Side-chain substitutions in a nanobody modelled against a Planctomycetota endonuclease

The chemical problem at this site was to cover a mixed surface, where leucines and a tyrosine lay among polar helix residues, a lysine and the exposed backbone of a strand. The target was an endonuclease from Planctomycetota, possibly a single domain of it, and the binder was a nanobody. All structures and binding outcomes were computed, not measured. Numbering ran sequentially along each chain, without an antibody scheme.

Target sequence: MYYVYILQSLKTGKLYIGHTDNLARRLQEHNTGRGGKYTRQNSPWKLVYSEHRSDRSSAARREQYLKSTRGSQEKKKLAGVFV

Starting nanobody: QVQLVESGGGLVQAGGSLRLSCAASGRTSSIYSMGWFRQAQGKEREFVATIFYSDGKTYYTNSVKGRFTISRDDATNTVYLQMNSLKPEDTAIYYCAANGIAEGSTPSGRRFKDYWGQGTQVTVSS

Here is the predicted structure of the unmutated complex.
Amino acid sequence: MYYVYILQSLKTGKLYIGHTDNLARRLQEHNTGRGGKYTRQNSPWKLVYSEHRSDRSSAARREQYLKSTRGSQEKKKLAGVFV
Amino acid sequence: QVQLVESGGGLVQAGGSLRLSCAASGRTSSIYSMGWFRQAQGKEREFVATIFYSDGKTYYTNSVKGRFTISRDDATNTVYLQMNSLKPEDTAIYYCAANGIAEGSTPSGRRFKDYWGQGTQVTVSS
């Protein structure tokens, strides 16, 4: 079971999109600064969206789509960011 | 369907202490974190502190580290903000916030929602 997820920084409001097989562990990793400079600079994070995918390849393709220009409006809708 | 009620605000002299409370009711099982934001007059609302239900870890904005402590009473769905060594720049309306699973989530996708209290004024005089 894989998840595609969107986080929002409690500090800056910036979004992060990722995939994982363990959503709780991954959120904890981002919030403890183990995810790199960007996630550390914007910690702490909250969940704003998640969805299930049957395999890693499907999750990775979905993540890539939501990060792309084509997926930008859907990303904003799923995260609750509307104009 | 989460209601948040803050209490404990007031006027305090610099160097003093104040304890804010936020009681959650309604769909409280959907909540995964609670915290505090504040808004000084003429400024944007800013993050102060949060506590995550899954592991109990706490996070603070830099300007309050070492002075403020967030804690949670699981039995009553209440969070507290103990504010020590208060400074005039801590003057603001303090808002309780909760993050939880939104209504209308589906098995294939979950949305999350922020819930806000009405705010409580904290004024720190010099």

In the starting model, the binder's CDR3 paired with the backbone of target V48 and S50, and binder D114 formed a salt bridge with target K46. CDR1 met target L47, while CDR2 and the framework covered target L10, L27, N31 and P44. Each candidate carried binder substitutions made on the current lead, the best design up to that point, and was compared with it.

Y32->F/D55->Y/Y59->F/F112->G appeared, in this model, to leave the binder no better or worse at binding, and was not kept. In CDR1, F32 still touched target L47 but lacked the hydroxyl to bond with its backbone. In CDR2, Y55 reached target Q28 and F59 preserved the tyrosine's contacts. G112 gave up CDR3 packing against target L47, V48 and Y49 but retained the backbone bond to V48. Gains and losses may have cancelled.

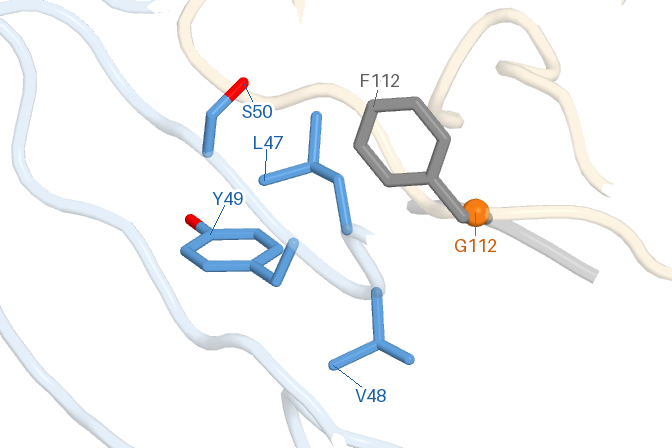
F112->G beside target L47, V48, Y49 and S50, with the old side chain gray, the new one orange and target residues blue. Each close-up shows one of several predicted models, with close polar atoms joined by dashes; only those that persist from model to model count as bonds in the text.

G100->A probably boosted affinity, per the model, and became the current lead. Neither residue at this CDR3 position made steady target contact, and hydrogen bonds from binder Y32 and R111 to the target backbone disappeared. The contacts did not explain the gain, although alanine may have restricted a flexible loop.

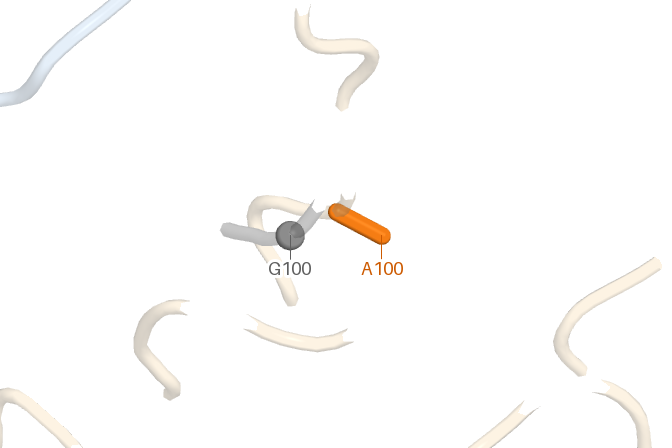
G100->A, with no target residue close enough to be drawn.

Adding R111->V to CDR3 was expected to make binding no different, so the lead stood. Valine lay against target Y49 as arginine had, suggesting that nonpolar contact sufficed there without a positive charge.

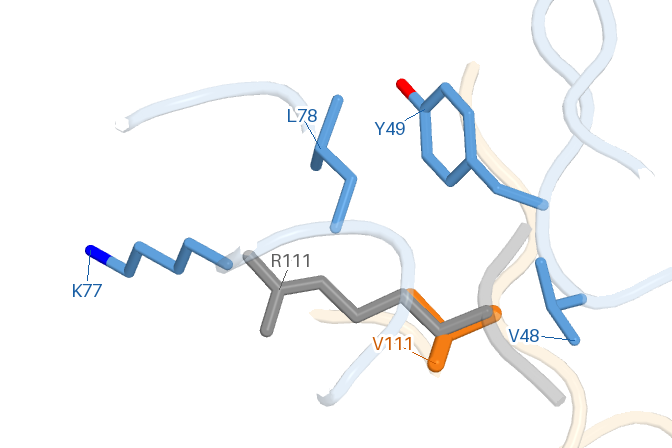
R111->V near target V48, Y49, K77 and L78.

A102->P appeared to leave the modelled binder better at binding, and was carried forward. Like alanine, proline had no steady target contact, so it may have acted by stiffening CDR3. Binder Y32 regained its bond to the target L47 backbone, and binder T50 and F52 reached target P44 and N31, respectively, although some packing elsewhere was lost.

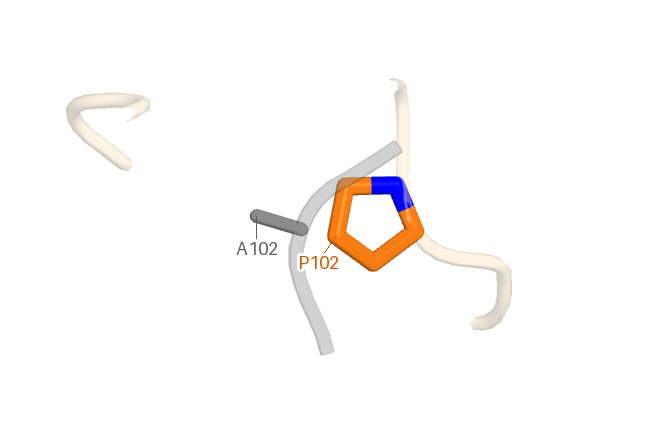
A102->P, with the old binder laid onto the new pose and no target residue close enough to be drawn.

Y32->W/D55->L/T106->S probably lowered affinity, according to the model, and was dropped. W32 touched target L23, A24 and L47 but lost the tyrosine's contact with L27 and its backbone bond. L55 met target Q28, and S106 lost a marginal CDR3 contact with target H52. Binder F37 also left target L10. The larger ring may have fitted poorly, but its effect was not isolated.

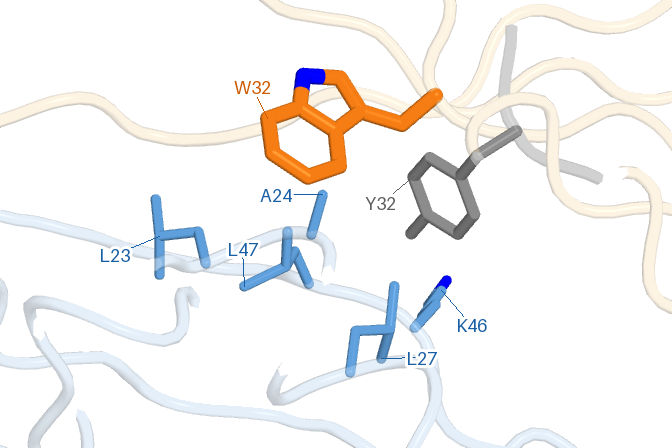
Y32->W among target L23, A24, L27, K46 and L47.

Adding N99->W/I101->W/G109->F was predicted to tighten binding, and this candidate took the lead. All were CDR3 substitutions. W99 added target L10 to the asparagine's contact with K46. W101 spread from target L47 onto helix residues L23, A24 and L27, and F109 covered target Y49 and E51, which glycine had only grazed. Binder S108 also gained a backbone bond with target H52. Greater burial of nonpolar surface plausibly explained the joint gain.

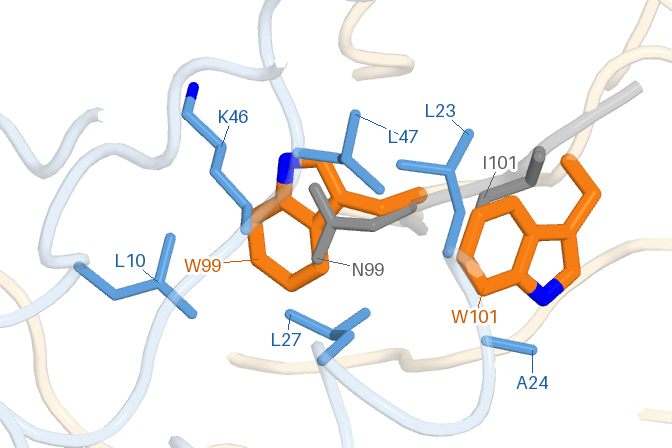
I101->W and N99->W against target L10, L23, A24, L27, K46 and L47.

F52->T/W101->Y/R110->K seemed in this model to make a poorer binder, and was set aside. In CDR2, threonine lost the phenylalanine's packing against target N31 and P44. Y101 bonded to the backbone of target A24 but no longer covered L23 or L47, while K110 preserved the backbone bond with target S50. The new polar contact apparently did not repay the lost packing.

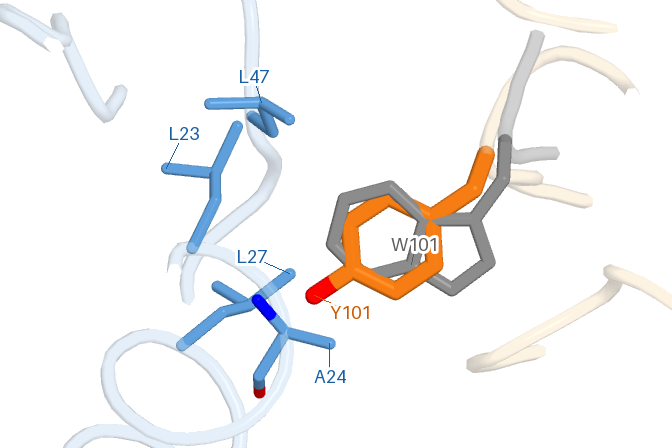
W101->Y near target L23, A24, L27 and L47.

Y32->F/W99->L/W101->I/F109->V probably reduced predicted affinity and was not retained. F32 only brushed target L47, L99 traded target L10 and K46 for L47, I101 had no steady contact, and V109 kept target Y49 but not E51. The pose shifted, taking binder framework residue F47 off target L10, K11 and P44. Shrinking several side chains together may have left the binder poorly seated.

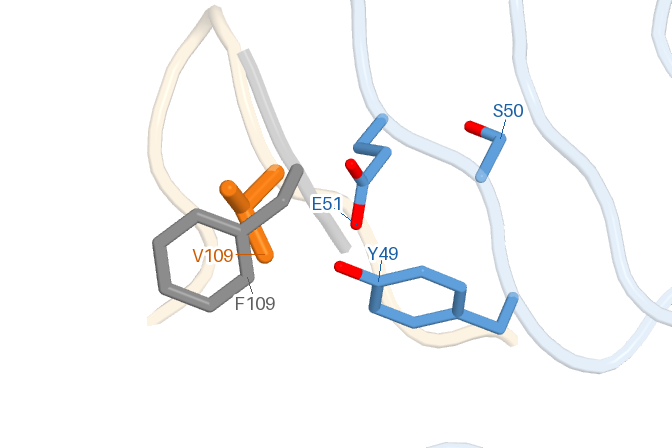
F109->V beside target Y49, S50 and E51.

Y32->V alone was expected to make binding far weaker, and the lead was unchanged. Tyrosine had rested against target L27 and bonded to the L47 backbone; with valine, the model could not place the binder reliably. A short, branched side chain presumably could not span that gap.

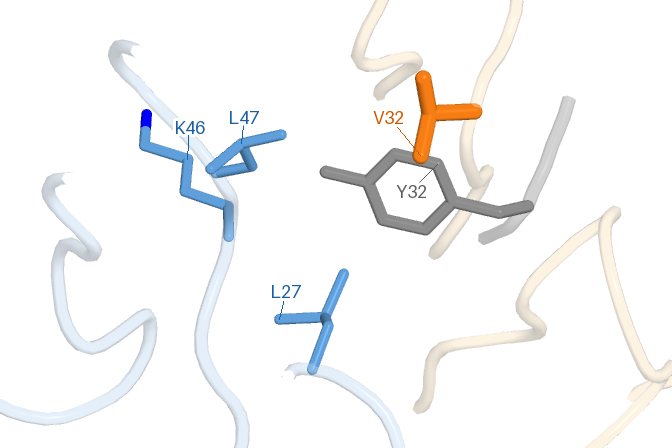
Y32->V near target L27, K46 and L47.

F52->V/F112->W/D114->Y appeared to leave the modelled binder far worse at binding, and was discarded. No dependable complex emerged. The substitutions removed the ring over target N31 and P44, enlarged the one lying along target L47 through S50, and eliminated the charge paired with target K46. Any of these could have contributed.

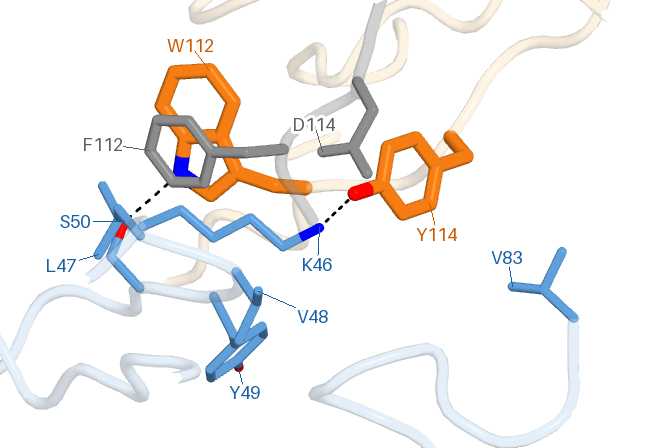
F112->W and D114->Y near target K46, L47, V48, Y49, S50 and V83.

Y32->L/Y59->S/W101->V probably cut affinity sharply, per the model, and was also dropped. The binding arrangement became uncertain. Besides replacing binder Y32 and the tryptophan over the target's leucines, this candidate removed binder Y59, which had covered target N31 and P44 and bonded to the N31 backbone. The smaller side chains likely lacked the reach of the rings.

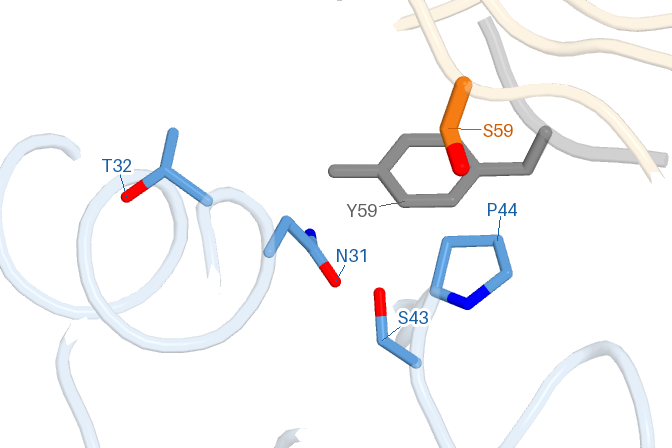
Y59->S near target N31, T32, S43 and P44.

Introducing Y32->T was predicted to weaken binding greatly, leaving the lead in place. Again no convincing pose was found. Threonine offered a hydroxyl, but presumably too close to the binder's backbone to reach target L47, and no ring to meet target L27.

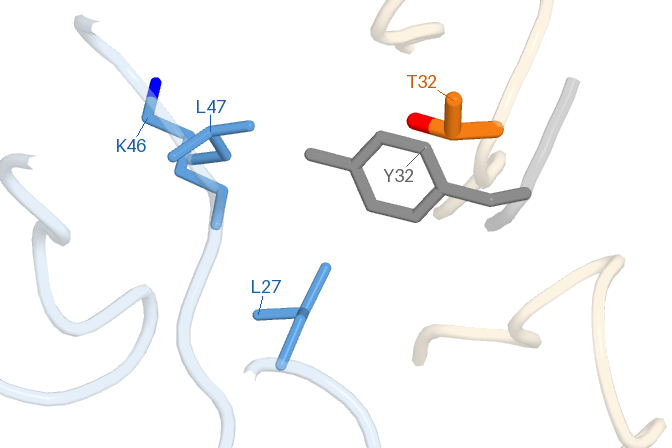
Y32->T near target L27, K46 and L47.

W101->I appeared in this model to leave binding about as it was, and was not adopted. Isoleucine kept target A24 and L47 while releasing L23 and L27. The tryptophan's wider coverage thus seemed dispensable in this lead, and this reversion alone was unlikely to explain the earlier decline with Y32->F/W99->L/W101->I/F109->V.

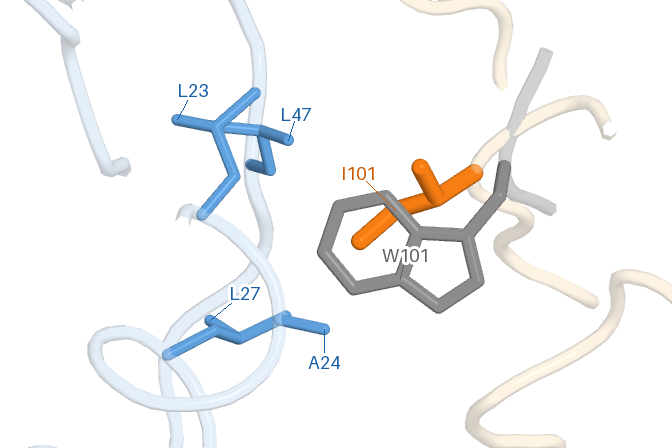
W101->I beside target L23, A24, L27 and L47.

D55->Y/W99->F/P107->N/R111->F probably raised affinity, by the model's estimate, and became the current lead. Y55 lay against target Q28 and T32, which aspartate had scarcely reached, and F111 added target Y49 to the arginine's contact with L78. F99 preserved contact with target L10 and K46, while N107 in CDR3, like proline, only skimmed target H52. The new rings plausibly improved coverage, though neither was tested alone.

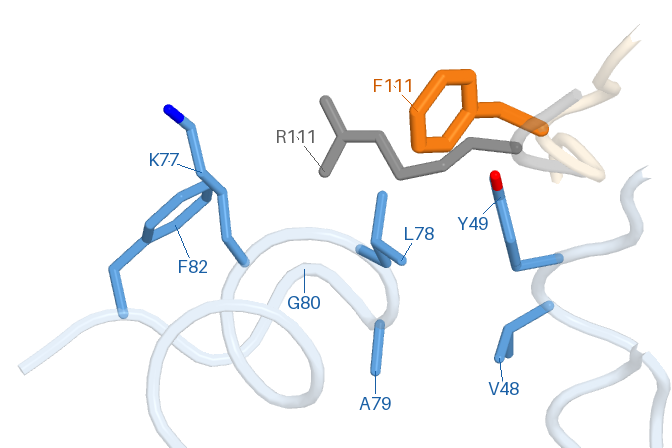
R111->F among target V48, Y49, K77, L78, A79, G80 and F82.

Adding S54->A/F111->W/D114->F was expected to make binding much weaker, and the candidate was rejected. The model settled on no reliable complex. In CDR2, S54 had only grazed target Q28, so likelier causes were crowding by tryptophan near target Y49 and L78, or loss of the salt bridge to target K46.

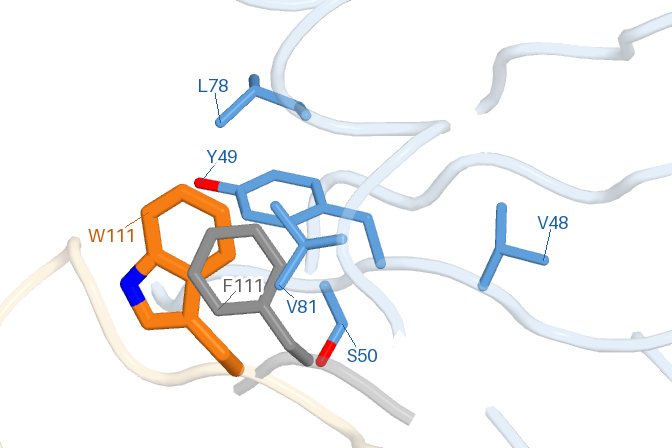
F111->W near target V48, Y49, S50, L78 and V81.

F52->W/F109->W/R110->K seemed to leave the modelled binder worse at binding, and was not kept. W52 held target N31 but exchanged P44 for L27, and binder T50 lost target L10. W109 and K110 reproduced the previous contacts. The bulkier CDR2 ring may have disturbed neighbouring packing, although the other substitutions could not be excluded.

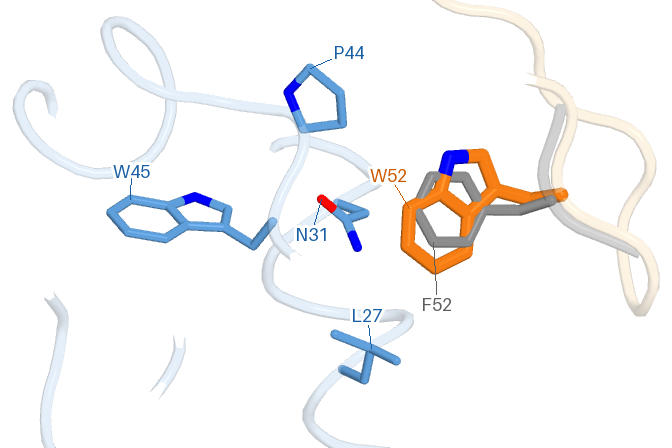
F52->W among target L27, N31, P44 and W45.

Y55->F probably did not alter affinity, per the model, and tyrosine was retained. Phenylalanine kept target Q28 and T32 and added N31, suggesting that the hydroxyl contributed little against this polar helix face.

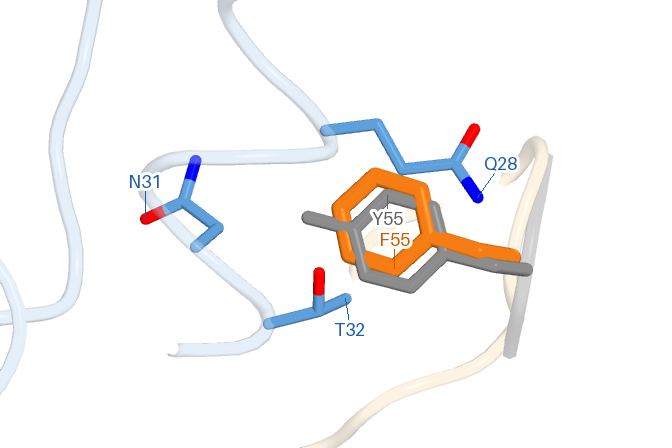
Y55->F against target Q28, N31 and T32.

Adding Y59->F/F99->A/N107->I/R110->Q was predicted to weaken binding, so the lead stood. F59 kept its packing and gained target S43 but lost the bond to the N31 backbone. A99 withdrew from target L10 and K46, whereas I107 and Q110 changed no contacts. The missing ring and hydrogen bond were the most evident possible costs.

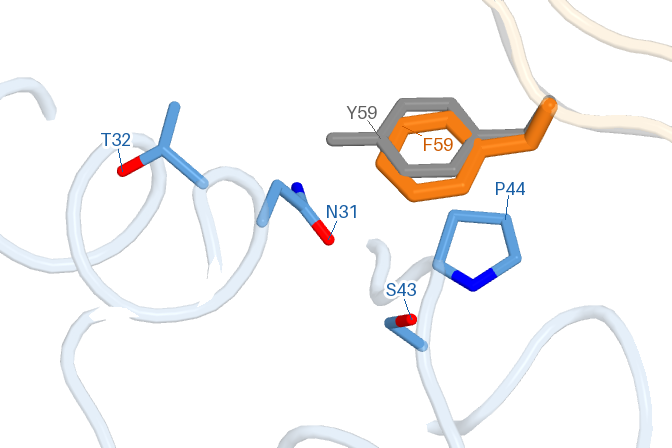
Y59->F near target N31, T32, S43 and P44.

The best design overall carried D55->Y/N99->F/G100->A/I101->W/A102->P/P107->N/G109->F/R111->F relative to the start. It had a confidently modelled interface and was predicted to bind far better than the starting nanobody.

Final nanobody: QVQLVESGGGLVQAGGSLRLSCAASGRTSSIYSMGWFRQAQGKEREFVATIFYSYGKTYYTNSVKGRFTISRDDATNTVYLQMNSLKPEDTAIYYCAAFAWPEGSTNSFRFFKDYWGQGTQVTVSS

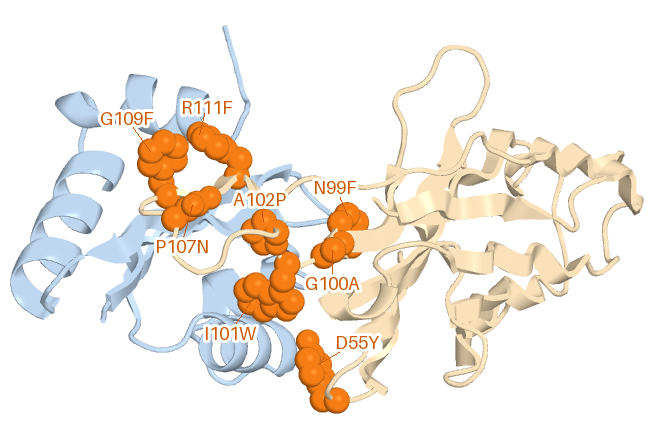
The final complex, with the target pale blue, the binder pale orange and side chains that differ from the start shown as orange spheres.

The predictions favored a binder that paired its CDR3 backbone with target V48, S50 and H52 and surrounded that strand with nonpolar side chains. The clearest requirement was an aromatic residue at binder position 32, preferably tyrosine, reaching target L27 and the L47 backbone. Alanine at binder position 100 and proline at 102 each helped without steady target contact.

On evidence from combined substitutions, the predictions also favored binder F52 and Y59 over target N31 and P44, phenylalanine or tryptophan at binder position 99 over target L10 and K46, binder F109 and F111 around target Y49, and binder D114 opposite target K46. Binder position 101 accepted tryptophan or isoleucine, and position 55 either tyrosine or phenylalanine. The clearest thing to avoid was a short side chain at binder position 32. Replacing binder F52, R110 or D114, or enlarging binder residues 109, 111 or 112 to tryptophan, occurred only in candidates predicted to bind worse, though none of those substitutions was tested alone.